Designing a nanobody against a YbaB/EbfC family protein

The target is a nucleoid-associated protein of the YbaB/EbfC family from a Saprospiraceae bacterium, and the sequence used may cover just one domain.

Target sequence: MFGNFEEQQKEMEKKLKAITVHKASSENEINITMNASLEVENISIDLSKLDLTSSDQLEDLILVTMNEAIQQAQLAQAAESQKMLANMMPGGLGDLGKLFGQ

Starting nanobody: QVQLVESGGGLVQAGGSLRLSCAASGRTSSIYDRGWFRQAPGKEREIVGAISRSGRSTYYADSVRGRVTISRDYAQNTVYLQMNSLKPEDTAVYYCAAVVPRERYTKGDPDAYDYWGQGTQVTVSS

This is the structural model for those sequences.
């Protein structure tokens, strides 16, 4: 079963924080990194590629790039979580069904 | 290209402290995470820790957690590894490494790092 659940949850968090995803806007105006715990680790803005007469371009780039980064981080989180569950229960759904049936 | 140069290695007594430096030069705007790795004789290269480009996010391996601190000096484009309470098993060559952005990577995976320094020897005597 999940004997030392608190320690397993801490291990999951450590593994999720070790995974980094990166998204950039189409011309690399904005670069964002996040980890699989859905924390933003870095934002970089290349001002030389921006029209600085208004904020509209920058705001649009941030909105699109951030939403894409969040989506990629969520995918990485789901994939790693599934991997961790499979490792805890070799034999796949059969083992999981037995645990939940108890 | 990016060049990484480590310094600060040497011989230290068990229980002592040592501070390593990693200076970056060249196209440093192209790198994101900076990592510290180490390799002891006969062992695989392993992560010690990593720091984000902003310096605000850090990651540490369990084997060194609580004994090391990674920090960044923006003015000198330098990342530091402060090691305290050193043990003989910390004896290794320590490498600085840097990542160019890509869609997904794992901080502890050496294959994710695009630039490496030459390494600096740390020897901890009993």
């Amino acid at each position: 079963m999940f004997g030392n659940f608190e320690e397993q949850q801490k291990e999951m968090e450590k593994k999720l924080k070790a995974i980094t995803v990166h998204k950039a806007s189409s011309e690399n105006e904005i670069n964002i990194t996040m980890n699989a715990s859905l924390e933003v680790e870095n934002i970089s803005i290349d001002l030389s590629k921006l029209d600085l007469t208004s904020s509209d371009q920058l705001e649009d780039l941030i909105l699109v790039t951030m939403n894409e980064a969040i989506q990629q981080a969520q995918l990485a989180q789901a994939a790693e979580s599934q991997k961790m569950l499979a490792n805890m229960m070799p034999g796949g759904l059969g083992d999981l069904g037995k645990l939940f049936g108890q | 290209q990016v060049q990484l140069v480590e310094s600060g290695g040497g011989l230290v007594q068990a229980g002592g402290s040592l501070r390593l430096s990693c200076a970056a030069s060249g196209r440093t705007s192209s790198i994101y995470d900076r990592g510290w790795f180490r390799q002891a004789p006969g062992k695989e290269r392993e992560i010690v820790g990593a720091i984000s480009r902003s310096g605000r996010s850090t990651y540490y391996a369990d084997s060194v957690r609580g004994r090391v601190t990674i920090s960044r000096d923006y003015a000198q484009n330098t990342v530091y590894l402060q090691m305290n309470s050193l043990k003989p098993e910390d004896t290794a060559v320590y490498y600085c490494a840097a990542v160019v952005p890509r869609e997904r990577y794992t901080k502890g995976d050496p294959d994710a790092y695009d630039y490496w320094g030459q390494g600096t020897q740390v020897t901890v005597s009993s």

The site spans a helix carrying target residues K14 to A18, the following strand from I19 to K23, and strand residues T33, E41, N42 and S44 nearby. Numbering is sequential along each chain, not by an antibody scheme, and all swaps are in the nanobody. Structures and outcomes alike are computed, not measured: each effect comes from comparing how a structure prediction model scores the interfaces. Every mutant is made from the best design so far and compared with it.

Mutant 1. Y32 in CDR1 rests on the target's N31, N42 and S44, while R53 in CDR2 only grazes the last two. What do Y32R and R53P do? Result: Predicted affinity is lower, and the starting design stays. R32 touches only target N31, and P53 lies against target N42. The nanobody's S52 loses its hydrogen bond to the backbone of target E41, so proline may be distorting CDR2.

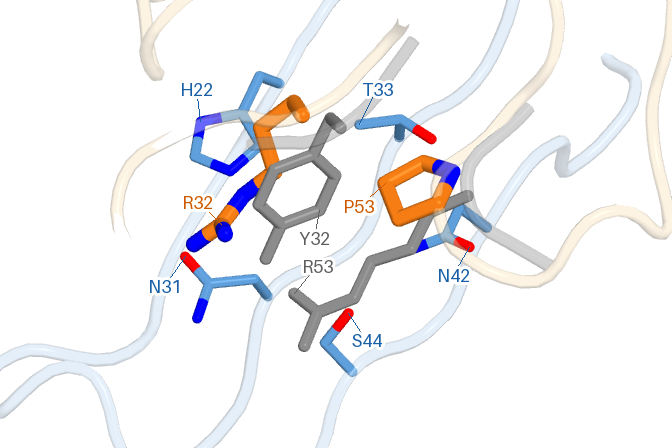
Y32R and R53P near target N31, N42 and S44, with old side chains in gray, new ones in orange and target residues in blue. Dashes in these pictures mark polar contacts in a single prediction; the text goes by what most predictions agree on, which may be fewer bonds.

Mutant 2. What if the same two residues become smaller, through Y32I and R53G? Result: The score is about the same, and the swaps are not kept. I32 shifts to target H22, and G53 brushes target N42. Neither original side chain seems essential in this setting.

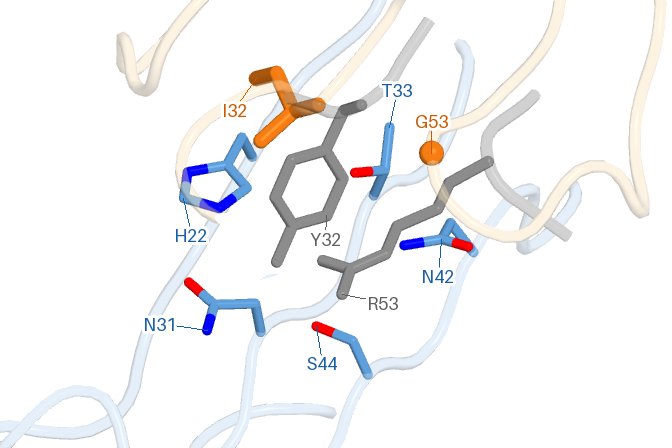
Y32I and R53G near target H22, N31, N42 and S44.

Mutant 3. S57 in CDR2 touches target E41, and Y105 in CDR3 lies on target T20, their backbones hydrogen-bonded. How do S57D and Y105F fare? Result: The mutant is far inferior by the score and is dropped. The model cannot place it confidently. Aspartate may be repelled by E41, or the tyrosine hydroxyl may matter in a way the contacts do not show.

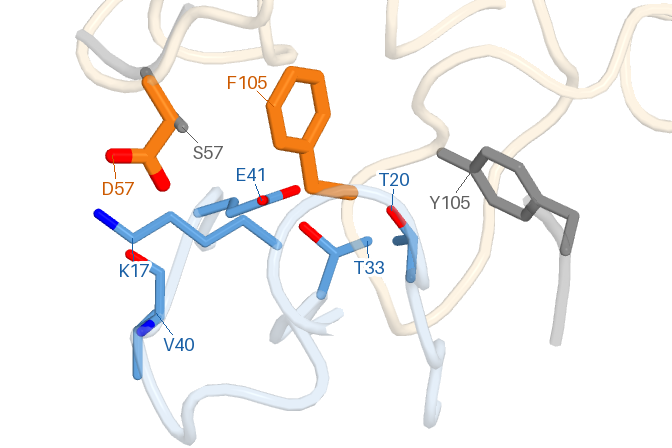
Y105F and S57D, overlaid on the earlier pose, with target T20 and E41.

Mutant 4. In CDR3, P101 sits against target H22, and E103 pairs its backbone with that same residue. What follows from P101T and E103H? Result: A large predicted loss rules out the pair. No reliable binding mode emerges. Proline may shape the loop for backbone pairing, but its role cannot be separated from that of the glutamate.

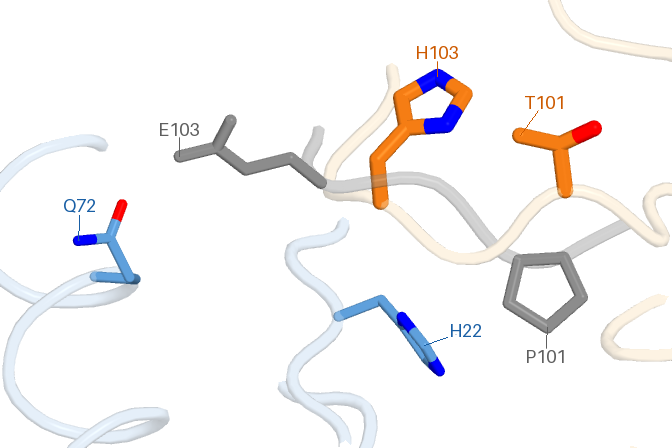
E103H and P101T, overlaid on the earlier pose, with target H22 and Q72.

Mutant 5. Also in CDR3, R102 skims target H22, and T106 leans on target A18. What do R102P and T106V bring? Result: Predicted affinity is higher, making this the best design so far. P102 and V106 have only glancing contact with the target, though the nanobody's S54 gains a hydrogen bond to the backbone of target E41. The new side chains' contacts explain little; perhaps proline stiffens CDR3 in a useful shape.

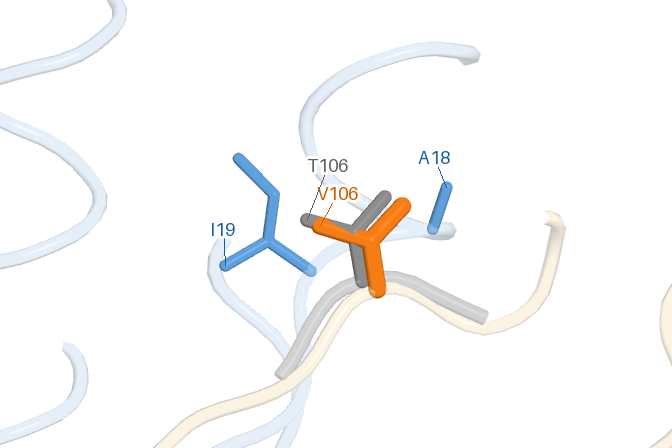
T106V beside target A18 and I19.

Mutant 6. Y32 now touches the target's H22, N31, T33 and N42, and R53 rests on N42. What is the effect of Y32I with R53K? Result: The pair is predicted to destabilize the complex greatly and is discarded. Its position on the target is uncertain. Since I32 was tolerated in mutant 2, the cause may be the lysine or the altered surroundings of position 32.

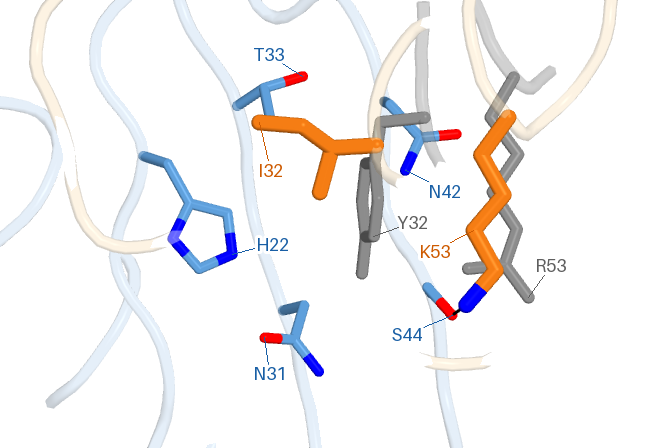
Y32I and R53K near target H22, N31, T33 and N42.

Mutant 7. With Y32 on that same patch and Y105 still paired with target T20, what do Y32G and Y105F do? Result: Predicted affinity is much lower, so neither is kept. There is no dependable pose to inspect. Both mutants with F105 have fared badly, which casts suspicion on removing the hydroxyl, but glycine also strips away the side chain at 32.

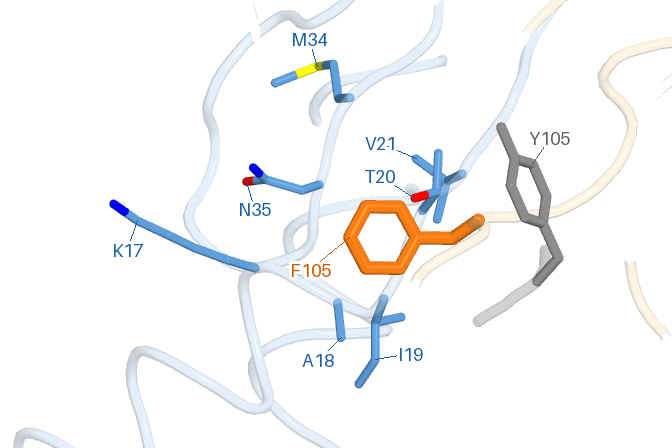
Y105F, overlaid on the earlier pose, with target I19, T20 and V21.

Mutant 8. Y32 contacts polar target residues, including T33 and N42, while V106 only brushes target A18 and I19. How do two acids, Y32E and V106D, perform? Result: The mutant is superior by the score and becomes the best design so far. E32 hydrogen-bonds to target T33 and N42. D106 forms a salt bridge with target K15 and rests on I19. Each carboxylate finds a complementary partner, so either or both could account for the gain.

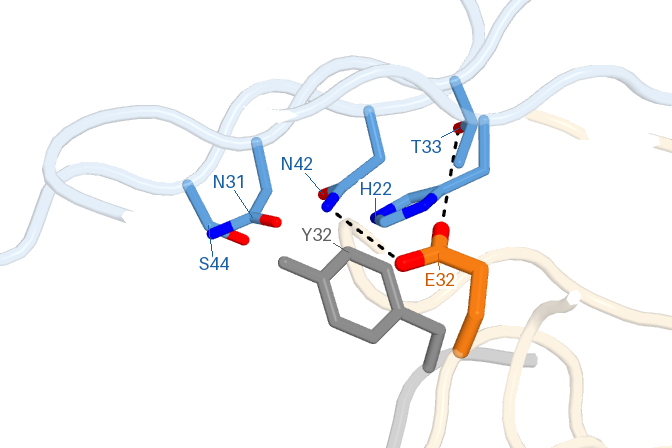
Y32E among target H22, N31, T33, N42 and S44.

Mutant 9. In CDR3, R104 lies against target I19 and A76, and G108 just reaches target A18. What comes of R104L and G108K? Result: Predicted affinity is essentially unchanged, and the best design so far stands. L104 makes only light contact around target V21 and Q72, while K108 settles on A18. The nanobody's R65 now sits near target K14, a like charge that might offset any benefit.

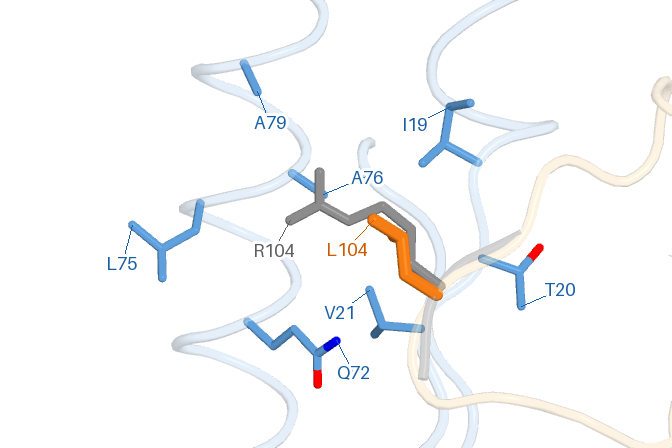
R104L near target I19, V21, Q72 and A76.

Mutant 10. S57 touches target E41, and Y59, also in CDR2, rests on target A18. What happens with S57D and Y59F? Result: This is a predicted loss, and the swaps are set aside. F59 keeps the A18 contact, whereas D57 puts a negative charge beside E41. Repulsion is the likelier cause and would fit mutant 3, although Y59 loses its hydroxyl too.

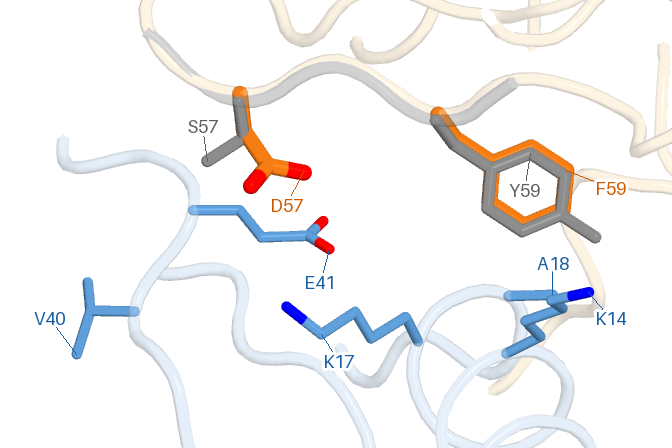
Y59F and S57D near target K14, A18 and E41.

Mutant 11. Y105 pairs its backbone with target T20, and G108 sits at the edge of target A18. How does the complex respond to Y105P and G108D? Result: The mutant scores as far inferior and is abandoned. The model finds no convincing arrangement. Proline has no backbone NH to donate and fits strands poorly, so it could disrupt the pairing; D108 may also contribute.

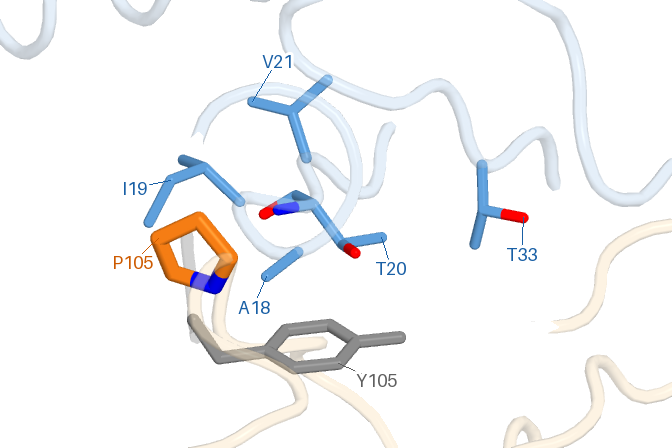
Y105P, overlaid on the earlier pose, with target I19, T20 and V21.

Mutant 12. S57 contacts only E41 on the target, and R104 reaches target I19 and A76. What about the hydrophobic swaps S57F and R104V? Result: They are predicted to stabilize the complex, and both carry forward. F57 spreads across the target's E39, V40 and E41, while V104 nestles against V21 and Q72. The ring probably buries more surface, and valine's branched shape suits a strand-like stretch of CDR3.

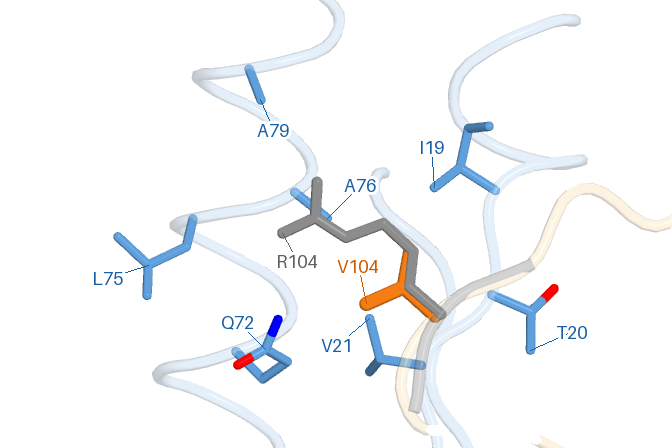
R104V near target I19, V21, Q72 and A76.

Mutant 13. D33 in CDR1 sits near the like-charged target E41, and P101 touches target H22. What do D33N and P101H change? Result: Predicted affinity falls sharply, and mutant 12 remains the best design so far. Neither new residue holds a stable contact, and the nanobody's E103 loses a salt bridge to target K23. Any relief of repulsion is outweighed. As in mutant 4, replacing P101 may unsettle the loop.

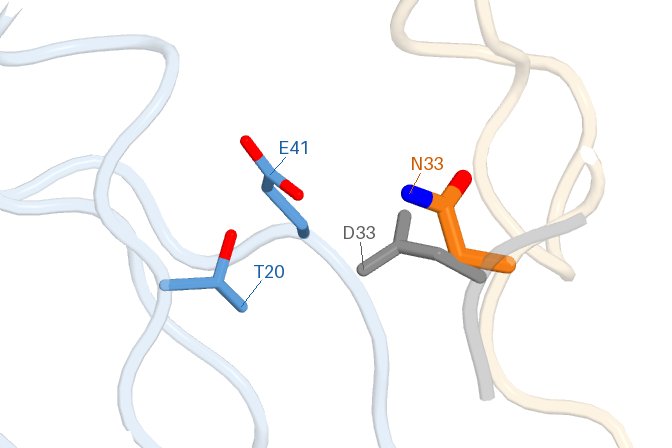
D33N near target T20 and E41.

Mutant 14. Y59 rests on target K14 and A18, while D106 bridges to target K15 and touches I19. How do Y59W and D106H compare? Result: The score shows no real change, so the swaps are not adopted. W59 hydrogen-bonds to the backbone of target K14 and extends onto K17. H106 moves to A18 and has no salt bridge. A gain at one position may cancel a loss at the other.

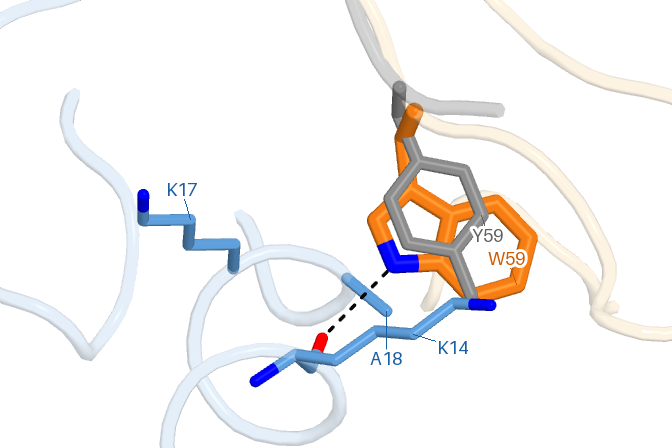
Y59W beside target K14, K17 and A18.

Mutant 15. S54 in CDR2 hydrogen-bonds to target E41 and N42, and F57 covers target E39 to E41. What do the bulkier S54Y and F57W do? Result: The outcome is a large predicted loss, and both are rejected. Y54 has no lasting contact, and W57 hydrogen-bonds to E41 but leaves E39 and V40. The nanobody's R56 makes new bonds, yet its E32 comes away from target T33 and N42. The extra bulk probably shifts how the loops sit.

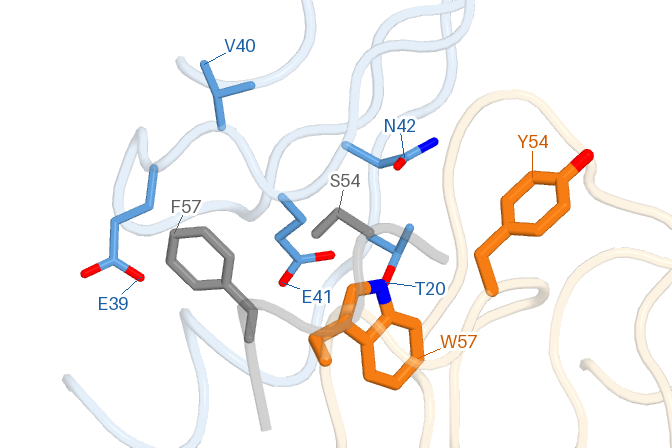
F57W and S54Y near target E39, V40, E41 and N42.

Mutant 16. F57 lies across target E39 to E41, and D106 pairs with target K15. What happens on restoring the starting residues with F57S and D106T? Result: The mutant is inferior by the score and is not kept. S57 reaches only target E41, and T106 only A18. Because mutant 14 lost the salt bridge at no net cost, the missing ring is a plausible cause, though not an isolated one.

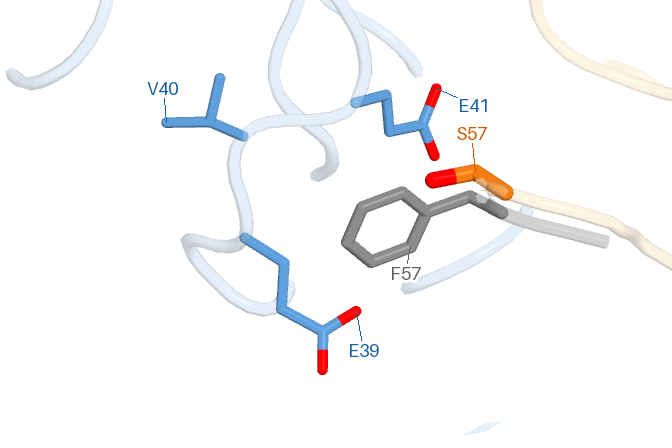
F57S beside target E39, V40 and E41.

Mutant 17. S54 bonds to target E41 and N42. K107 in CDR3 pairs its backbone with target A18, hydrogen-bonds to T20 and forms a salt bridge with E41. What is the effect of S54G and K107L? Result: Predicted affinity holds about level, and the best design so far is retained. G54 keeps its backbone bond to target N42, and L107 keeps both backbone pairing and packing with A18. The other bonds disappear, which suggests that the backbone matters more here than the polar side chains.

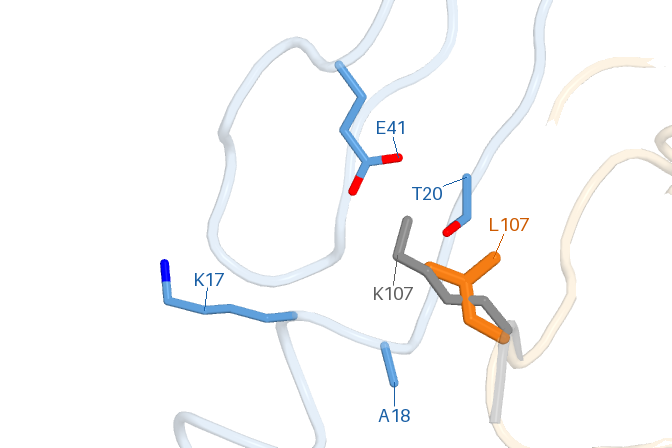
K107L near target K17, A18, T20 and E41.

The best design overall is mutant 12, which is far superior to the start by the score and has a confidently predicted interface. It carries Y32E, S57F, R102P, R104V and T106D.

Final nanobody: QVQLVESGGGLVQAGGSLRLSCAASGRTSSIEDRGWFRQAPGKEREIVGAISRSGRFTYYADSVRGRVTISRDYAQNTVYLQMNSLKPEDTAVYYCAAVVPPEVYDKGDPDAYDYWGQGTQVTVSS

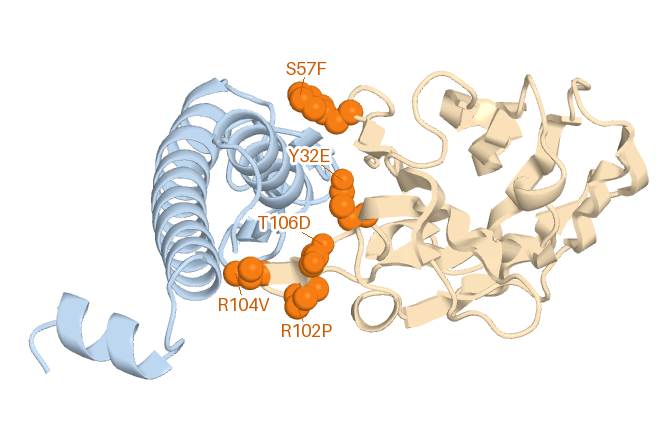
The final complex, with the target in pale blue, the nanobody in pale orange and side chains that differ from the start as orange spheres.

The predictions favor a binder whose CDR3 runs along the target's strand, with the backbones of nanobody residues 103, 105 and 107 bonded to target H22, T20 and A18. They favor keeping P101 and Y105, since every mutant replacing either suffers a large predicted loss, and they accept proline at 102. Around this core, the preferred side chains are valine at 104 against target V21 and Q72, phenylalanine at 57 over target E39 to E41, glutamate at 32 for target T33 and N42, and aspartate at 106 near target K15. Position 54 does best when small, and 59 accommodates tyrosine or tryptophan against the target's helix. The salt bridges from 106 and 107 appear replaceable.

The predictions argue against an acid at 57 beside target E41, proline at 53 or 105, and enlarging 54 and 57 together. All swaps were made in pairs, so each preference for a single position remains an inference.